# Mutating a nanobody against a UPF0033 domain protein

The target was a UPF0033 domain-containing protein from Gammaproteobacteria, and the sequence used may represent a single domain of it. Its binding site spanned helices and neighboring loops, with a mixture of hydrophobic, polar and charged side chains.

Target sequence: MKILDFTSFRCPIPLVQTKLFVKNAKMGTRCQILLSDPGSIQDVPQILKKMGHLVEIQTNGAESPVVLNVEIYGLRNN

Starting nanobody (VHH) sequence: QVQLVESGGGLVQPGGSLRLSCAASGSISDFLRIGWYRQAPGEQRESVASMGFSGYTEYADSVKGRFTISRDNAKNTVALQMNSLKPEDTAVYYCHAYDFPDDELYDYWGQGTQVTVSS

Predicted structure:
Amino acid sequence: MKILDFTSFRCPIPLVQTKLFVKNAKMGTRCQILLSDPGSIQDVPQILKKMGHLVEIQTNGAESPVVLNVEIYGLRNN
Amino acid sequence: QVQLVESGGGLVQPGGSLRLSCAASGSISDFLRIGWYRQAPGEQRESVASMGFSGYTEYADSVKGRFTISRDNAKNTVALQMNSLKPEDTAVYYCHAYDFPDDELYDYWGQGTQVTVSS
Repeated sequence: MKILDFTSFRCPIPLVQTKLFVKNAKMGTRCQILLSDPGSIQDVPQILKKMGHLVEIQTNGAESPVVLNVEIYGLRNN
Repeated sequence: QVQLVESGGGLVQPGGSLRLSCAASGSISDFLRIGWYRQAPGEQRESVASMGFSGYTEYADSVKGRFTISRDNAKNTVALQMNSLKPEDTAVYYCHAYDFPDDELYDYWGQGTQVTVSS
């Protein structure tokens, strides 16, 4: 499972890197995304859900880093 | 090309208010982040307020509680309401946006609008 550690980045870099990763990922790919920037913590899960991927926040109410469990759930046949 | 145009700057007394506006030629709902920077003479440009893709706002500590960023997607504008202005807020204020077309990160800057708070 790939771990994407974005805890040293601020908005919009985690969003940019997330969009690039999911564009090239195959359906069923799993990864974790680590975020510390408050804007990115809000933006990244929302863009992933809007794109149709499965997203689950693993960090239970704790501060940074926030951990997202992501599974790429793109449309069949693109 | 995205163009950003600021308006609303001017001269005010301490304690006064101003509202800056930034009009964008591209759709602001597509920007990854849009907001305001400022630069006083001899100083580095600093972030003042910004709004991310999902509407999350950030403010510099020096302006929290006094400044409010908002956007109007229908009018394609971003505004900065500045209350309780202080001489320290004197600067050129720039609209700035990040956009990510074609897998490349671009940033765009407005021309700037002068805000002067005279004591």

All structures and binding effects described here were predicted by a model, and none was measured in an experiment. Residues are numbered sequentially along each chain, without an antibody numbering scheme.

The starting nanobody used all three of its binding loops, or CDRs. In CDR1, L32 and R33 lay against a patch formed by target C11, P12 and L15. In CDR2, F53, S54 and Y56 followed the target's helical stretch from P38 to I47. In CDR3, Y98 met target P12, while F100 and D103 covered target V16, K19, L20 and K23. Each variant was made from, and compared with, the current lead, meaning the best design up to that point.

## G52Y and D107H

For G52Y in CDR2 together with D107H in CDR3, the model expected binding to fall. Binder G52 had only grazed target D43, and binder D107 had made no lasting contact. The variant could not be placed confidently on the target, so there were no new contacts to interpret, and neither mutation could be blamed alone. The starting design remained the current lead.

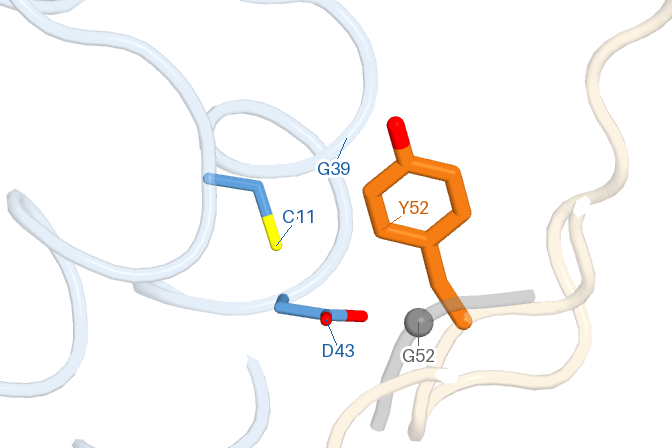
G52Y is shown near target C11, G39 and D43, with the old side chain in gray, the new one in orange and target residues in blue. In every panel, a dashed line is a polar contact in that particular model; the text counts only contacts that most of the models share.

## F53Y

F53Y, in CDR2, was predicted to come out far ahead of the current lead. The phenylalanine had rested against target I47 and made a backbone hydrogen bond to target D43. Tyrosine kept both interactions, added packing against target L15 and D43, and hydrogen-bonded to target K50. Tyrosine is phenylalanine with a hydroxyl group, so it probably suited a spot where hydrophobic surface bordered a charged side chain. F53Y was carried forward.

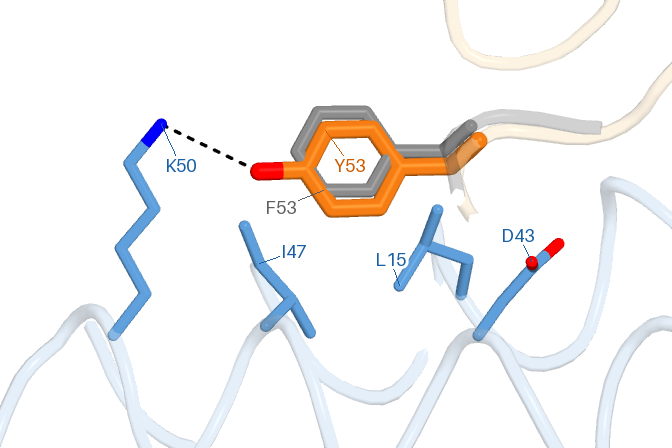
F53Y is shown with target L15, D43, I47 and K50.

## G52Y and Y98E

Taken together, G52Y and Y98E appeared to favor binding in the model. Binder G52 had only brushed target C11 and D43, whereas the tyrosine settled against C11. At binder position 98, glutamate gave up most of the old ring's contact with target P12. Elsewhere, binder R33 left target C11, and binder Y53 lost its packing and backbone hydrogen bond with target D43.

The new ring may have filled space that glycine left empty, but the gain could not be assigned to either mutation. The earlier G52Y variant had differed in both its partner mutation and its residue at position 53. Both G52Y and Y98E joined the current lead.

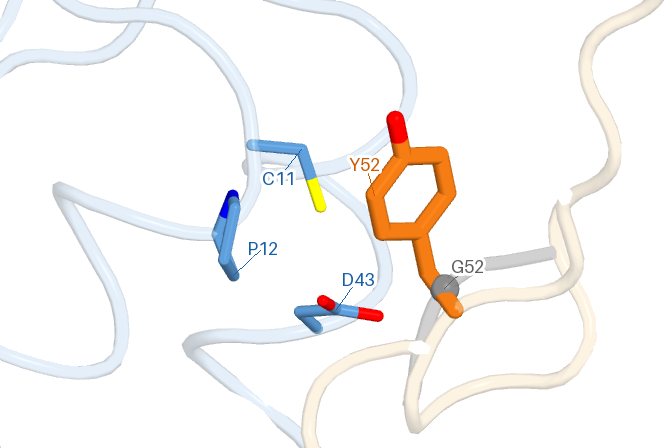
G52Y is shown with target C11, P12 and D43.

## S54K

The model suggested that S54K left affinity far lower than before. Binder S54 had nestled against target Q42 and D43, hydrogen-bonding to D43 through both backbone and side chain. Lysine might seem a natural partner for aspartate, but no reliable binding arrangement emerged. Its long side chain probably could not reproduce serine's close fit, and S54 stayed.

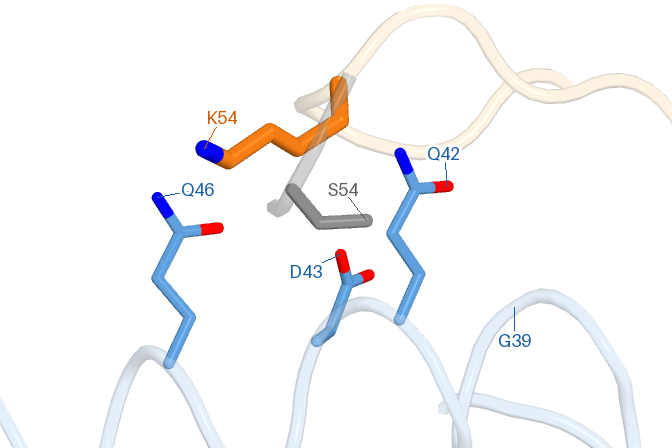
S54K is shown with target G39, Q42, D43 and Q46.

## E58Y

In silico, E58Y lowered affinity for the target sharply. Binder E58, in CDR2, had sat near target D37, and removing one of two neighboring negative charges would ordinarily relieve repulsion. Yet the model found no convincing complex for the tyrosine variant. The contacts did not explain this result, and E58 was retained.

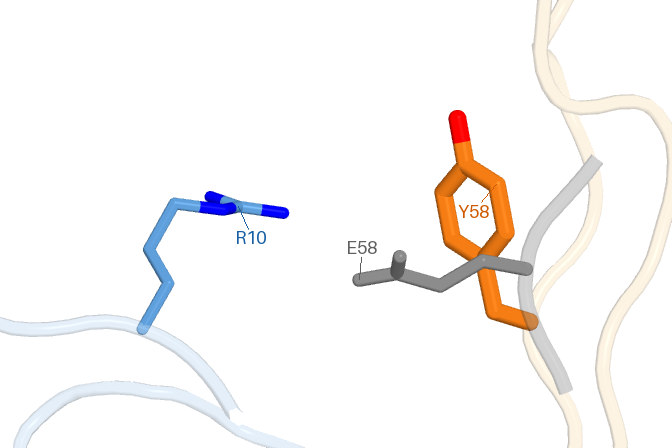
E58Y is shown with target R10.

## I34V

For I34V, the model expected binding to hold about steady. Neither isoleucine nor the smaller valine made a persistent target contact from this CDR1 position, which probably explained why trimming one carbon mattered so little. The mutation was not adopted.

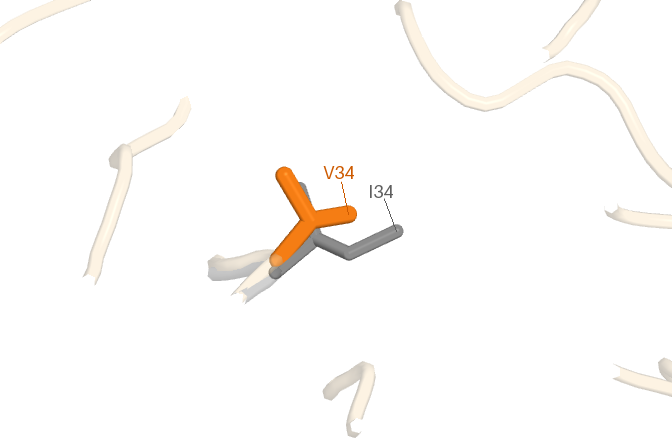
I34V is shown with no target residue close enough to be drawn.

## Y56S

Y56S was predicted to fall far behind the current lead. Binder Y56 had lain across target P38, G39 and Q42. Because glycine has no side chain, it can leave a flat patch on a helix where an aromatic ring fits well. Serine was probably too small to cover that patch, and the variant had no dependable placement. Y56 stayed.

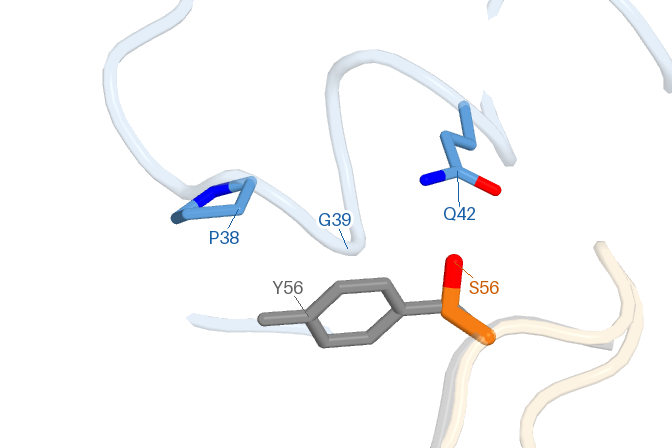
Y56S is overlaid on the earlier design's pose, with target P38, G39 and Q42.

## L32V

Taken on its own, L32V appeared to favor binding in the model. In the current lead, binder L32 had touched target P12, L15 and V16. Valine kept P12 and L15 but no longer reached V16, while binder D102 in CDR3 gained a salt bridge with target K23. The shorter hydrophobic side chain may have let the loops settle differently, so that a local loss allowed a gain elsewhere. L32V was carried forward.

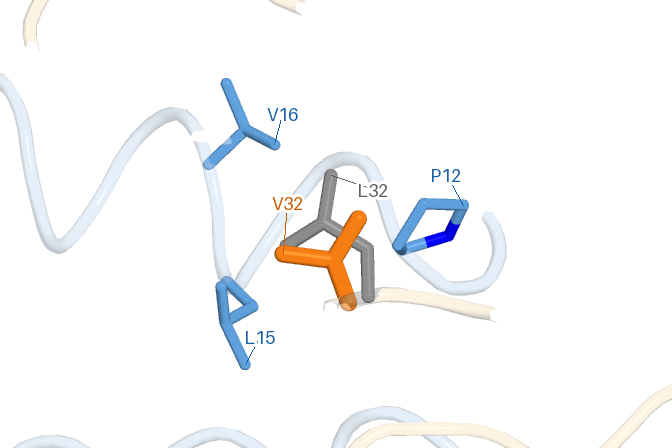
L32V is shown with target P12, L15 and V16.

## V32E and S54Y

The model suggested that V32E with S54Y left affinity much lower than before. Binder V32 had rested on hydrophobic target P12 and L15, and binder S54 had hydrogen-bonded to target D43. No trustworthy complex was obtained after the change. Burying a charge at position 32 or crowding position 54 could each have been responsible, and both mutations were dropped.

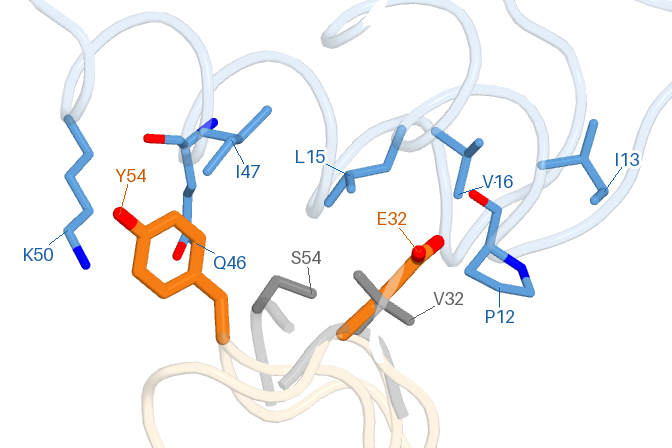
V32E and S54Y are overlaid on the earlier design's pose, with target P12, I13, L15, V16, Q46, I47 and K50.

## F100E

In silico, F100E greatly reduced affinity. Binder F100 had covered target V16, K19 and L20 and made a backbone hydrogen bond to K19. Glutamate still touched V16 and K19 and formed a salt bridge with K19, but lost L20 and the backbone bond. The bridge from binder D102 to target K23 also disappeared. A new charge pair apparently could not repay the loss of a broad hydrophobic ring, so F100 stayed.

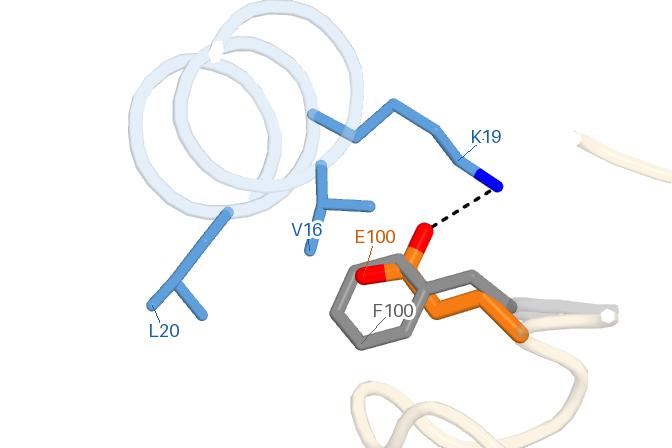
F100E is shown with target V16, K19 and L20.

## Y53M

For Y53M, the model expected binding to fall steeply. In the current lead, binder Y53 lay against target L15, Q46 and I47, although its earlier hydrogen bond to target K50 was absent. With methionine, the nanobody's position became uncertain. A flexible hydrophobic chain seemed a poor substitute for the rigid ring, and Y53 was kept.

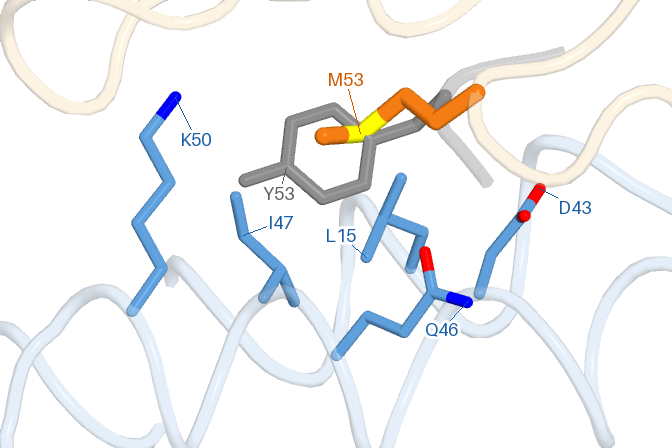
Y53M is shown with target L15, D43, Q46, I47 and K50.

## Y52M and Y56W

Y52M with Y56W was predicted to come out far behind the current lead. Binder Y52 had contacted target C11 and P12, whereas methionine reached only C11. Tryptophan at position 56 preserved the contacts with target P38, G39 and Q42. Binder R33 gained a hydrogen bond to the backbone of target C11, but binder F100 lost its backbone bond to target K19, and binder D102 its bridge to target K23. The changes in CDR2 may thus have disturbed CDR3, though neither could be singled out. Neither was kept.

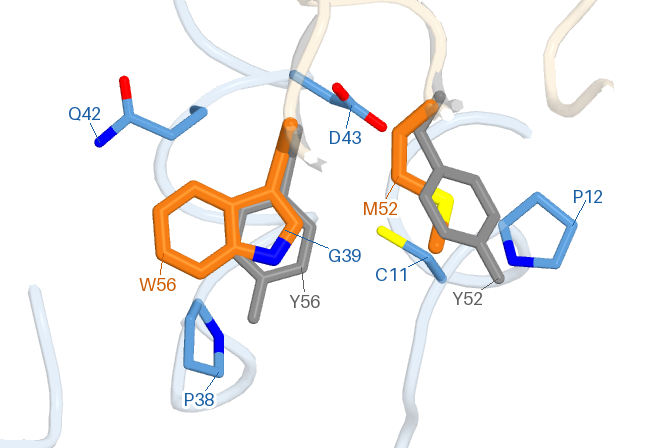
Y52M and Y56W are shown with target C11, P12, P38, G39, Q42 and D43.

## Y56Q

On its own, Y56Q appeared to disfavor binding strongly in the model. Tyrosine had covered target P38, G39 and Q42, while the glutamine variant could not be positioned with confidence. Glutamine is longer than serine but also lacks a ring, suggesting that reach and polarity were not enough. The current lead was unchanged.

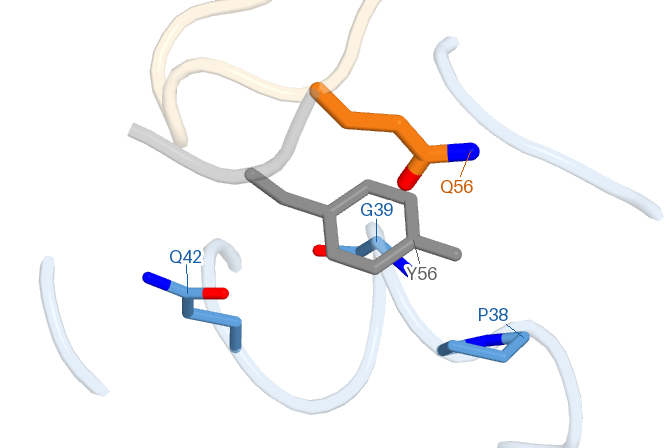
Y56Q is shown with target P38, G39 and Q42.

## Y56H

The model suggested that Y56H left affinity far lower than before. Histidine still lay on target G39 but lost tyrosine's contacts with target P38 and Q42. Binder E58 also ceased to sit near target D37, which did not rescue the variant. A smaller, more polar ring probably covered too little of the helix, and Y56 again stayed.

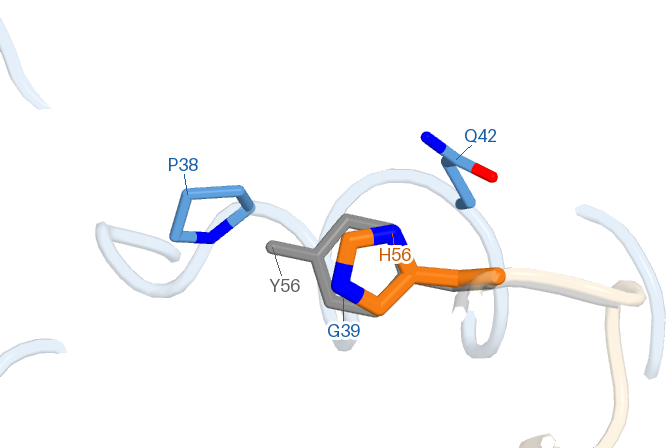
Y56H is shown with target P38, G39 and Q42.

## S54H

In silico, S54H caused a large drop in affinity. Serine had fitted against target Q42 and hydrogen-bonded to target D43, but histidine yielded no credible bound arrangement. As with lysine, the likely difficulty was fitting a larger side chain so close to the helix. The mutation was set aside.

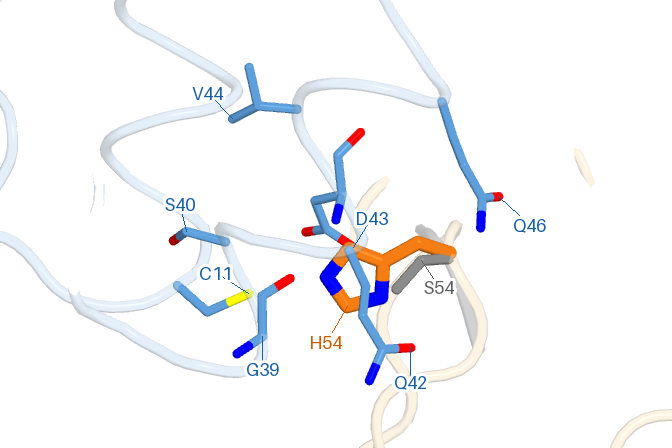
S54H is overlaid on the earlier design's pose, with target residues including G39, Q42, D43 and Q46.

## Y52H

For Y52H, the model expected binding to fall a long way. Histidine kept target C11, exchanged target P12 for G39 and D43, and hydrogen-bonded to D43. Binder R33 also regained target C11. However, binder Y53 lost target L15, and binder D102 lost its bridge to target K23. The added polar contact seemed not to compensate for the hydrophobic packing and charge pairing given up, so Y52 remained.

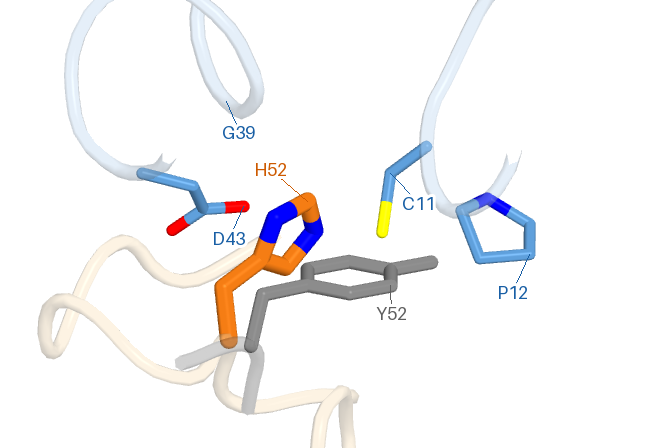
Y52H is shown with target C11, P12, G39 and D43.

## Y53I and P101Q

Y53I with P101Q was predicted to trail the current lead by a wide margin. Binder Y53 had covered target L15, Q46 and I47, whereas binder P101, in CDR3, had only skimmed target K19. The model could not settle on a reliable complex. Losing the ring was a plausible cause, given Y53M, but replacing proline could also have loosened CDR3. Both mutations were discarded.

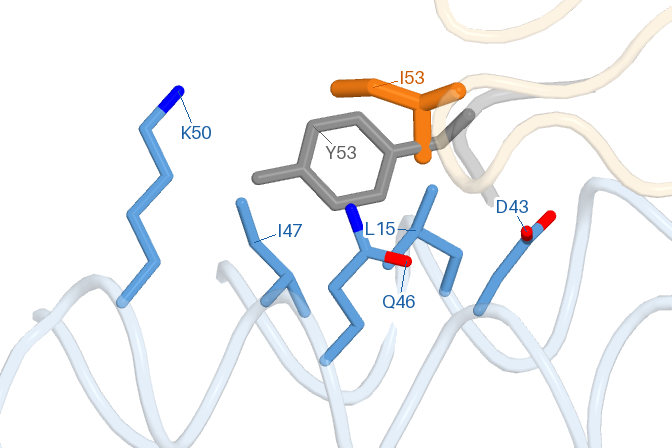
Y53I is shown with target L15, D43, Q46, I47 and K50.

## The final design: L32V, G52Y, F53Y and Y98E

The best design overall carried L32V, G52Y, F53Y and Y98E. It was predicted to bind far better than the starting nanobody, and its interface was modelled with confidence.

Final sequence: QVQLVESGGGLVQPGGSLRLSCAASGSISDFVRIGWYRQAPGEQRESVASMYYSGYTEYADSVKGRFTISRDNAKNTVALQMNSLKPEDTAVYYCHAEDFPDDELYDYWGQGTQVTVSS

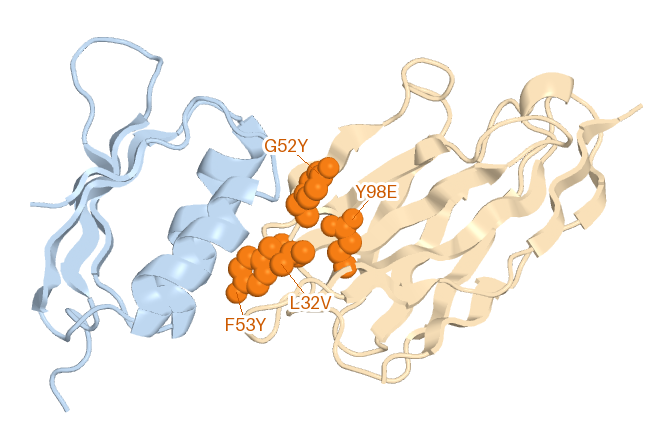
The whole final complex is shown with the target in pale blue, the binder in pale orange and side chains that differ from the start as orange spheres.

## What this target wants from a binder

The predictions favored a CDR2 rich in tyrosine, with binder Y52 on target C11 and P12, binder Y53 on target L15, Q46 and I47, and binder Y56 across target P38, G39 and Q42. Among these rings, the small binder S54 supplied hydrogen bonds to target D43.

In the other loops, they favored a compact hydrophobic residue at binder position 32, facing target P12 and L15, and phenylalanine at position 100, over target V16, K19 and L20. Salt bridges from binder D30 to target K50, and from binder D102 and D103 to target K23, completed the modelled interface, although those positions were never mutated.

The predictions argued against enlarging binder S54, replacing the CDR2 tyrosines with smaller or non-aromatic residues, and trading the F100 ring for a charge pair. They also favored keeping binder E58 over tyrosine, despite its like-charged neighbor on the target.